# Replacements in a minibinder against a DUF3768 domain-containing protein

Target, a DUF3768 domain-containing protein from Alphaproteobacteria: MTNYKEQNTNILQSQIIVALNDRLRKYGVGGRIVMTQGIAALQQSVIHDIVQAIRSFNSFTEENDPHAEHDFGFVQIGQHSVFWKIDYYDESLSMHSPDKADPNVTVRVMTIMLADEY

Starting minibinder: RRRGRLSPDEQDDEEFDDLFFRVIRQIRGETDDDPESTIAPFQDPEDRAYLRELIRMQKNGEPLDLDRDDRFRLMKMVVKVGQRRRAQ

Modelled complex:
């Protein structure tokens, strides 16, 4: 079933997904960043601290990131427990992306939210 | 580990990661720790019941396929433990 071309293609797609996710998280490029109402209501300085913590986040482990895609994480800023996640939509934003490794058919959305909102 | 480098927020992140790590290892059967010691920090009865059910499934060899929503639920449960500890 598995052959060298198929294995190499899967490895490259996984590496592409990570690179696209990291680029969005670290630099705000290649997707949309949205904040929930709870985040948007915080003081501007706190929002900036949250965004900076997410940009520098590197605490991915096999336990919290078992597919090694860098698509979800947690940070604590003062008393605020913050989650961030990246979701993959088709161009109409109505369905899952048909190929999350292909930015031409994917709208990548990073959502920043408070833990107690969800 | 380098204590002098961690701010209070970084220390809270590390406590979160440590508890989450122990939970995941317990429900995967990757530890000999007593399950009750892993469950003990959780005060919410519904959270405790969920952990016991996951551990029971693992012990019985039932399929345990935790998706991102399941991991998110577990992480929120760990956050509640941390919030309670800081309030005390």
């Amino acid at each position: 079933m598995t052959n060298y071309k198929e294995q190499n293609t899967n490895i490259l797609q996984s590496q592409i997904i990570v690179a696209l996710n990291d680029r969005l998280r670290k630099y705000g490029v290649g997707g949309r960043i949205v904040m929930t109402q709870g985040i948007a209501a915080l003081q501007q300085s706190v929002i900036h601290d949250i965004v900076q913590a997410i940009r520098s986040f590197n605490s991915f482990t096999e336990e919290n990131d078992p597919h090694a895609e860098h698509d979800f994480g947690f940070v604590q800023i003062g008393q605020h427990s913050v989650f961030w996640k990246i979701d993959y939509y088709d161009e109409s934003l109505s369905m899952h992306s048909p190929d999350k490794a292909d930015p031409n058919v994917t709208v990548r959305v990073m959502t920043i939210m408070l833990a107690d909102e969800y | 580990r380098r204590r002098g480098r961690l701010s209070p927020d970084e220390q809270d992140d590390e406590e979160f990661d440590d508890l989450f790590f122990r939970v995941i290892r317990q429900i995967r059967g990757e530890t000999d720790d007593d399950p009750e010691s892993t469950i003990a920090p959780f005060q919410d009865p519904e959270d405790r019941a969920y952990l016991r059910e996951l551990i029971r499934m693992q012990k019985n060899g039932e399929p345990l396929d935790l998706d991102r929503d399941d991991r998110f639920r577990l992480m929120k449960m760990v956050v509640k433990v941390g919030q309670r500890r800081r309030a005390q």

All structures and binding effects are computed from modelled interfaces, not measured.

## R28→Y

R28, in binder helix 1, forms a salt bridge with target loop residue E62. With tyrosine here, predicted affinity is far lower than for the starting design. The mutant cannot be placed reliably, so poor accommodation of the ring is only a possible explanation.

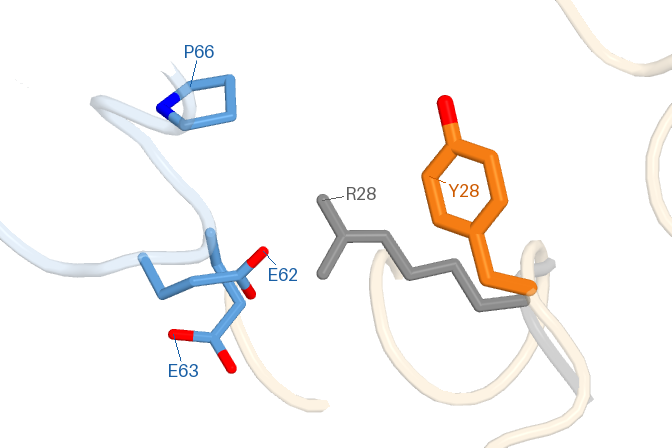
R28→Y laid onto the earlier pose, with the old side chain gray, the new one orange and target E62, E63 and P66 blue. The close-ups each come from a single predicted structure, whose polar contacts are dashed; a bond that most other predictions lack is treated as absent in the text.

## D9→L

Binder D9, in helix 1, rests against target Q76 and I77 and hydrogen-bonds to the backbone of target G78. Leucine leaves predicted affinity about the same and is not kept. It touches target Q76 and G78, where nonpolar packing may offset the lost bond.

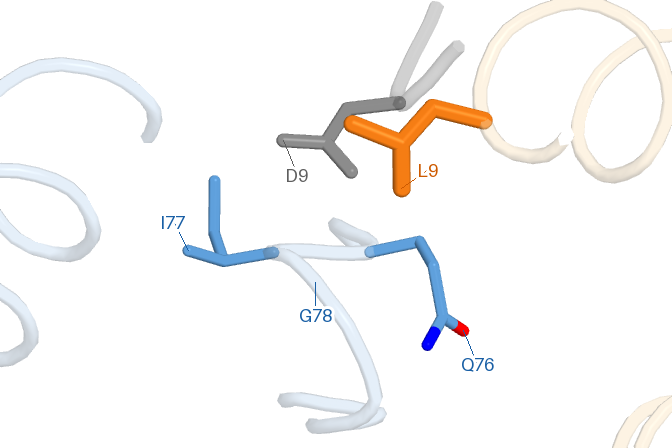
D9→L beside target Q76, I77 and G78.

## R68→M

From binder helix 4, R68 forms salt bridges with target D71 and D87, hydrogen-bonds to the target backbone at D71 and I86, and touches target F72 and the like-charged K85. Methionine is predicted to impair binding severely. No dependable pose emerges, plausibly because a neutral side chain cannot sustain this polar network.

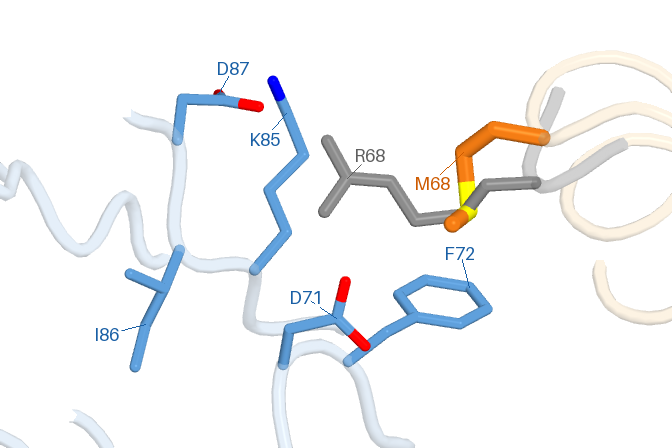
R68→M laid onto the earlier pose, with target D71, F72, K85, I86 and D87.

## D12→F

D12, in binder helix 1, lies against target strand residue Q76. Predicted affinity rises with phenylalanine, and this mutant becomes the working design. The ring reaches target F74 as well as Q76, probably burying more nonpolar surface. Elsewhere, binder Q83 gains a hydrogen bond to target S81, and binder R86 to the backbone of target G78.

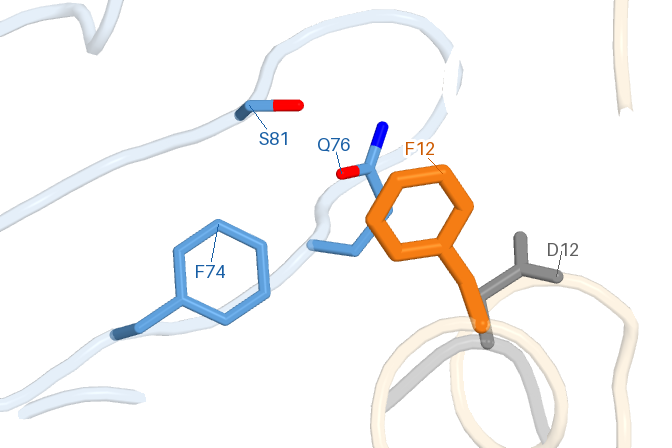
D12→F with target F74, Q76 and S81.

## M75→I

Binder M75, in helix 4, sits against target N64, F72 and F83. On replacement with isoleucine, predicted affinity falls sharply. The binding geometry becomes uncertain; a β-branched side chain may fit these rings less readily than flexible methionine.

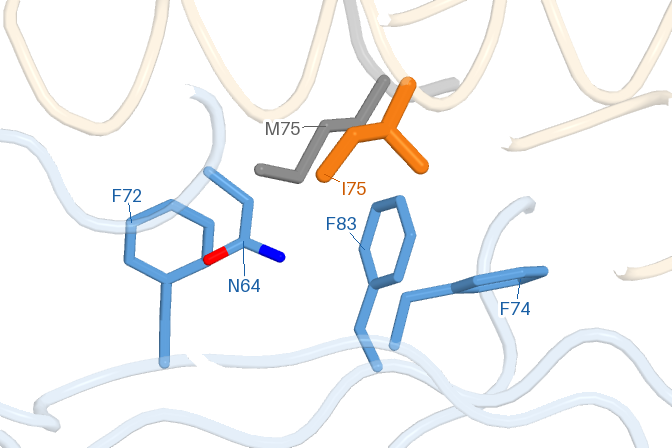
M75→I among target N64, F72, F74 and F83.

## F12→T

Threonine replaces binder F12, which spans target F74 and Q76. Predicted affinity is lower. T12 touches only target Q76, and binder R86 loses its bond to target G78, suggesting that the ring's reach matters.

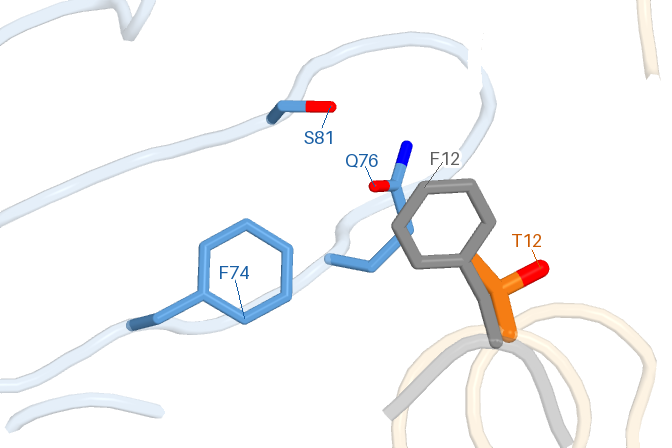
F12→T near target F74, Q76 and S81.

## Q83→S

In the working design, Q83 of helix 4 hydrogen-bonds to target strand residue S81. The change to serine is predicted to impair binding. The new side chain only grazes target S81 and is probably too short to keep the bond.

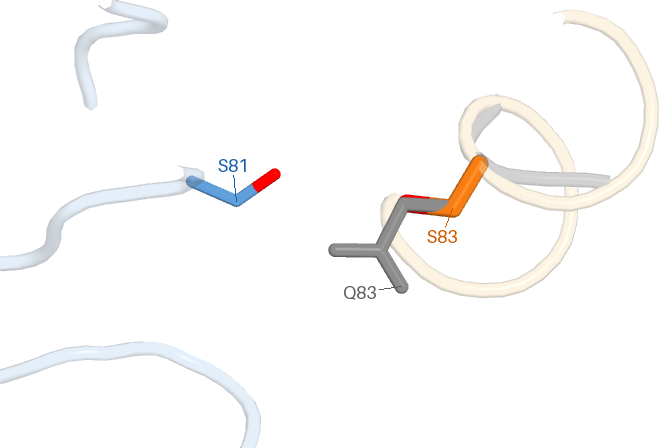
Q83→S opposite target S81.

## D9→F

Phenylalanine takes the place of binder D9, which contacts target Q76, I77 and G78. Predicted affinity falls. The ring lies on target Q76 and G78, while binder M75 loses contact with target N64 and binder R86 its bond to target G78. A rigid ring may disturb the interface more than leucine does.

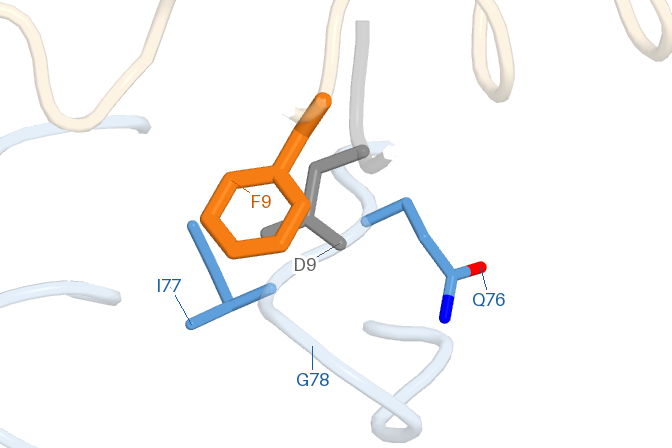
D9→F with target Q76, I77 and G78.

## Q83→T

Binder Q83, the hydrogen-bond partner of target S81, becomes threonine. This mutant has lower predicted affinity than the working design. Like serine, threonine scarcely reaches target S81, so the missing bond may matter in this background.

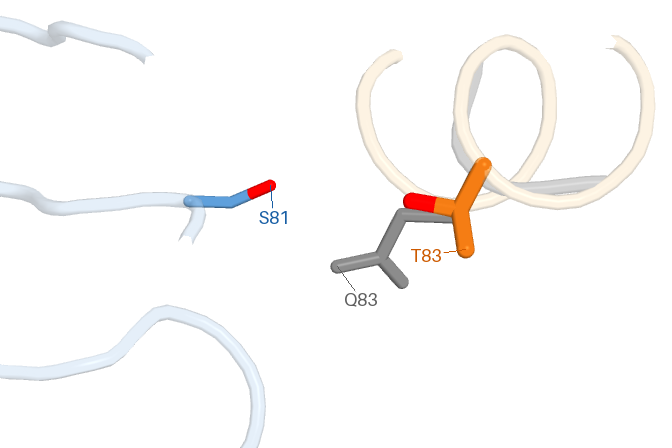
Q83→T beside target S81.

## D13→E

D13, in binder helix 1, hydrogen-bonds to the backbone of target Q76. Glutamate is predicted to improve binding greatly and is carried forward. It keeps the bond and also lies along target F74, V75 and Q76. The extra methylene probably lets it settle against the strand while still reaching the backbone.

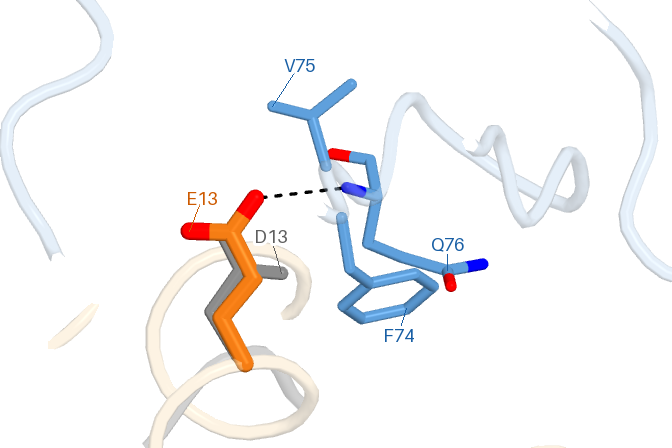
D13→E alongside target F74, V75 and Q76.

## D9→T

Threonine replaces binder D9, which touches target Q76 and I77 and bonds to the target backbone at G78. The result is a lower predicted affinity. T9 retains the bond but loses target I77, and binder E13 no longer touches target F74 and V75. That loss of neighbouring packing may account for the decline.

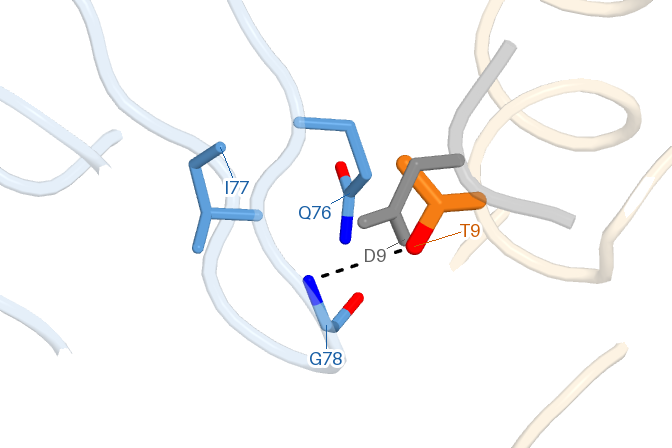
D9→T near target Q76, I77 and G78.

## F12→Q

Binder F12, resting on target F74 and Q76, is exchanged for glutamine. Predicted affinity falls steeply. Like aspartate and threonine, glutamine meets target Q76 but misses F74, consistent with a preference for an aromatic ring. The contacts do not explain the size of the fall.

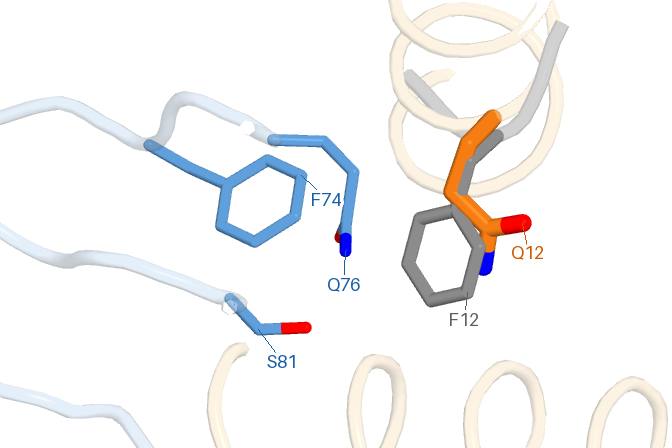
F12→Q beside target F74, Q76 and S81.

## F21→A

F21, in binder helix 1, leans on target loop residue E63. With alanine, predicted affinity is higher, and the replacement joins the working design. A21 still touches target E63, which now forms a salt bridge with binder R25. Removing the ring may make room for this charge pair.

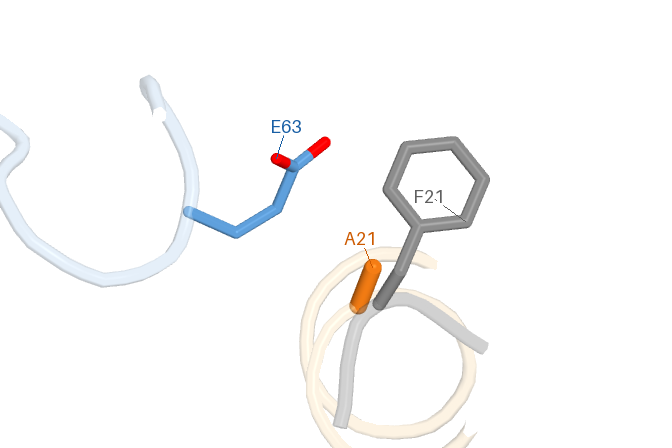
F21→A next to target E63.

## D9→H

Histidine is substituted for binder D9, in contact with target Q76, I77 and G78. The replacement is predicted to impair binding. H9 retains only target Q76, and binder V79 loses contact with target A115. Histidine apparently offers nothing to offset the lost backbone bond.

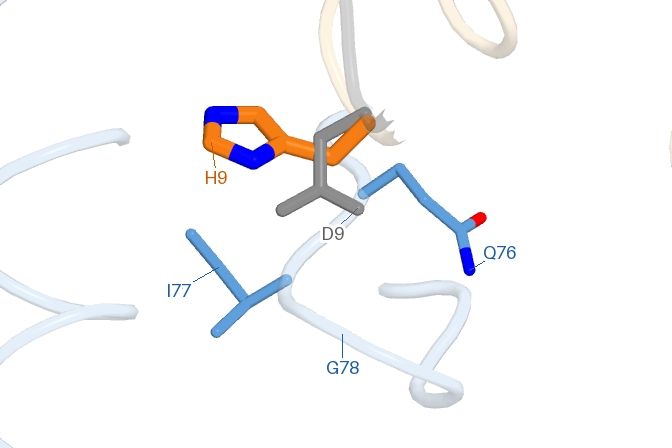
D9→H with target Q76, I77 and G78.

## F16→K

F16, in binder helix 1, lies against target F74. Predicted affinity rises with lysine, which is retained. K16 still touches target F74, and the other changes are remote. Binder R68 trades its salt bridge with target D71 for packing, and binder D69 approaches the like-charged target D87. Binder F72 and M75 lose target Y118 and N64, respectively. These shifts do not readily explain the gain.

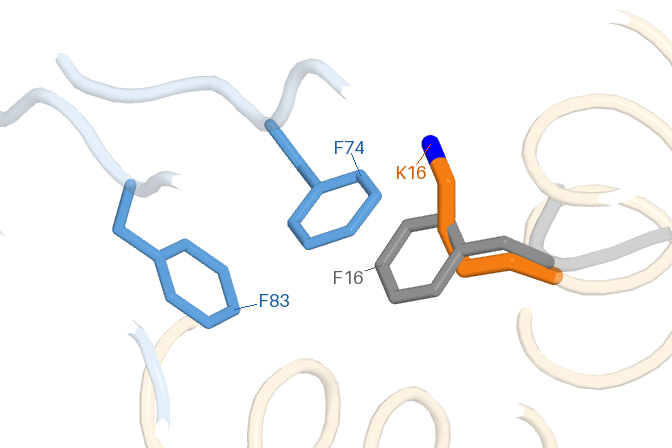
F16→K near target F74 and F83.

## K16→R

Arginine replaces binder K16, preserving the positive charge against target F74. Predicted affinity is much lower. R16 keeps that contact and adds a hydrogen bond to the same residue's backbone, so the contacts leave the loss unexplained.

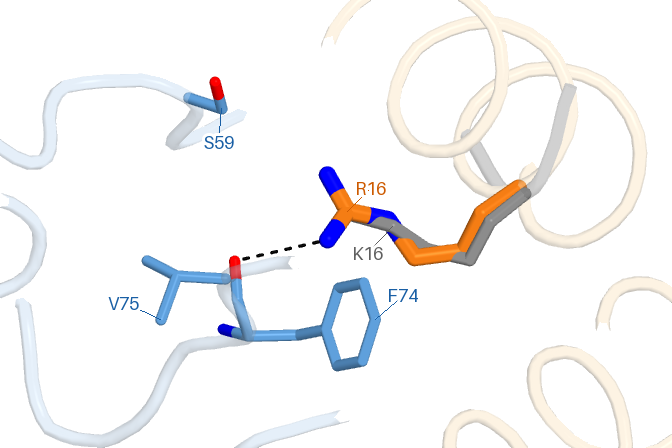
K16→R with target S59, F74 and V75.

## R28→E

Glutamate reverses the charge of binder R28, the salt-bridge partner of target E62. Predicted affinity is essentially unchanged, and the working design keeps arginine. E28 makes no persistent target contact, while binder R71 shifts its backbone hydrogen bond from target N64 to E63. The salt bridge thus appears dispensable, at least in this background.

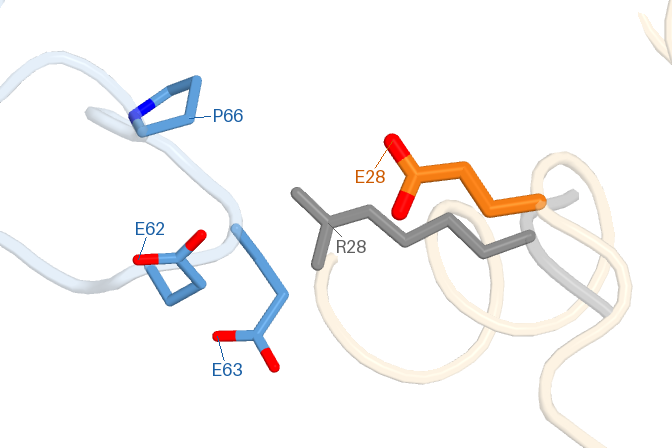
R28→E near target E62, E63 and P66.

## F20→I

F20, in binder helix 1, covers target loop residues E63 and N64. Isoleucine is predicted to impair binding strongly. It has no lasting contact with the target, and binder R71 loses its packing against target N64, although binder R68 regains its salt bridge with target D71. The shorter, branched side chain probably cannot reach the loop.

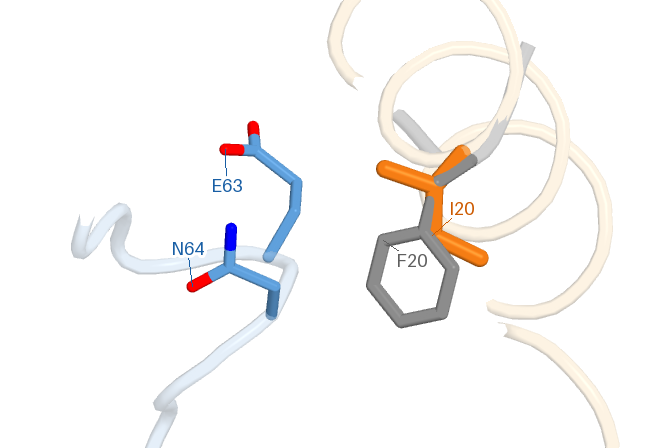
F20→I opposite target E63 and N64.

## Q83→T in the D12→F/D13→E/F16→K/F21→A background

Binder Q83 still hydrogen-bonds to target S81 when threonine is introduced again. Predicted affinity hardly moves, and glutamine stays. As before, T83 only brushes target S81; the intervening replacements may make the bond less important.

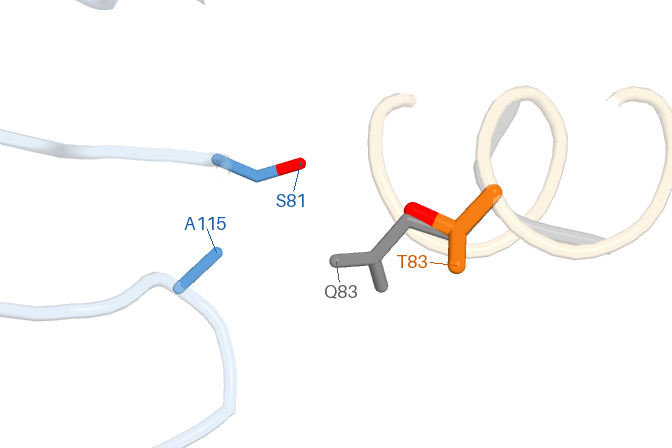
Q83→T with target S81 and A115.

## D12→F/D13→E/F16→K/F21→A

The best design of the series combines these replacements. Its interface is modelled with confidence, and its predicted affinity is far higher than that of the starting design.

Final sequence: RRRGRLSPDEQFEEEKDDLFARVIRQIRGETDDDPESTIAPFQDPEDRAYLRELIRMQKNGEPLDLDRDDRFRLMKMVVKVGQRRRAQ

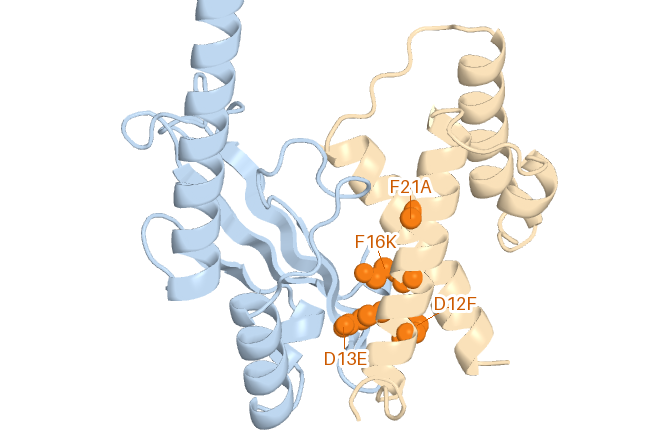
The final complex, with the target pale blue, the binder pale orange and the side chains changed by D12→F/D13→E/F16→K/F21→A as orange spheres.

## What the predictions favor

Along the target strand from F74 to Q76, the predictions favor an aromatic ring at binder position 12 and glutamate at 13, combining packing with a backbone hydrogen bond. Lysine is preferred at binder position 16, and aspartate suits position 9, where only leucine matches it among the residues tried. Facing the target loop at E63 and N64, they favor binder F20 and a small residue at 21, which may free binder R25 to pair with target E63.

In binder helix 4, they favor R68 for its polar network around target D71 and D87, and flexible M75 against target F72 and F83. Binder F72, K76 and V79 also cover the target's aromatic surface but are untested. Glutamine at binder position 83 helps in some backgrounds, whereas a positive charge at 28 seems optional.

The binder replacements to avoid, on these predictions, are polar residues at 12, isoleucine at 20 or 75, methionine at 68, arginine at 16, tyrosine at 28, and phenylalanine, histidine or threonine at 9.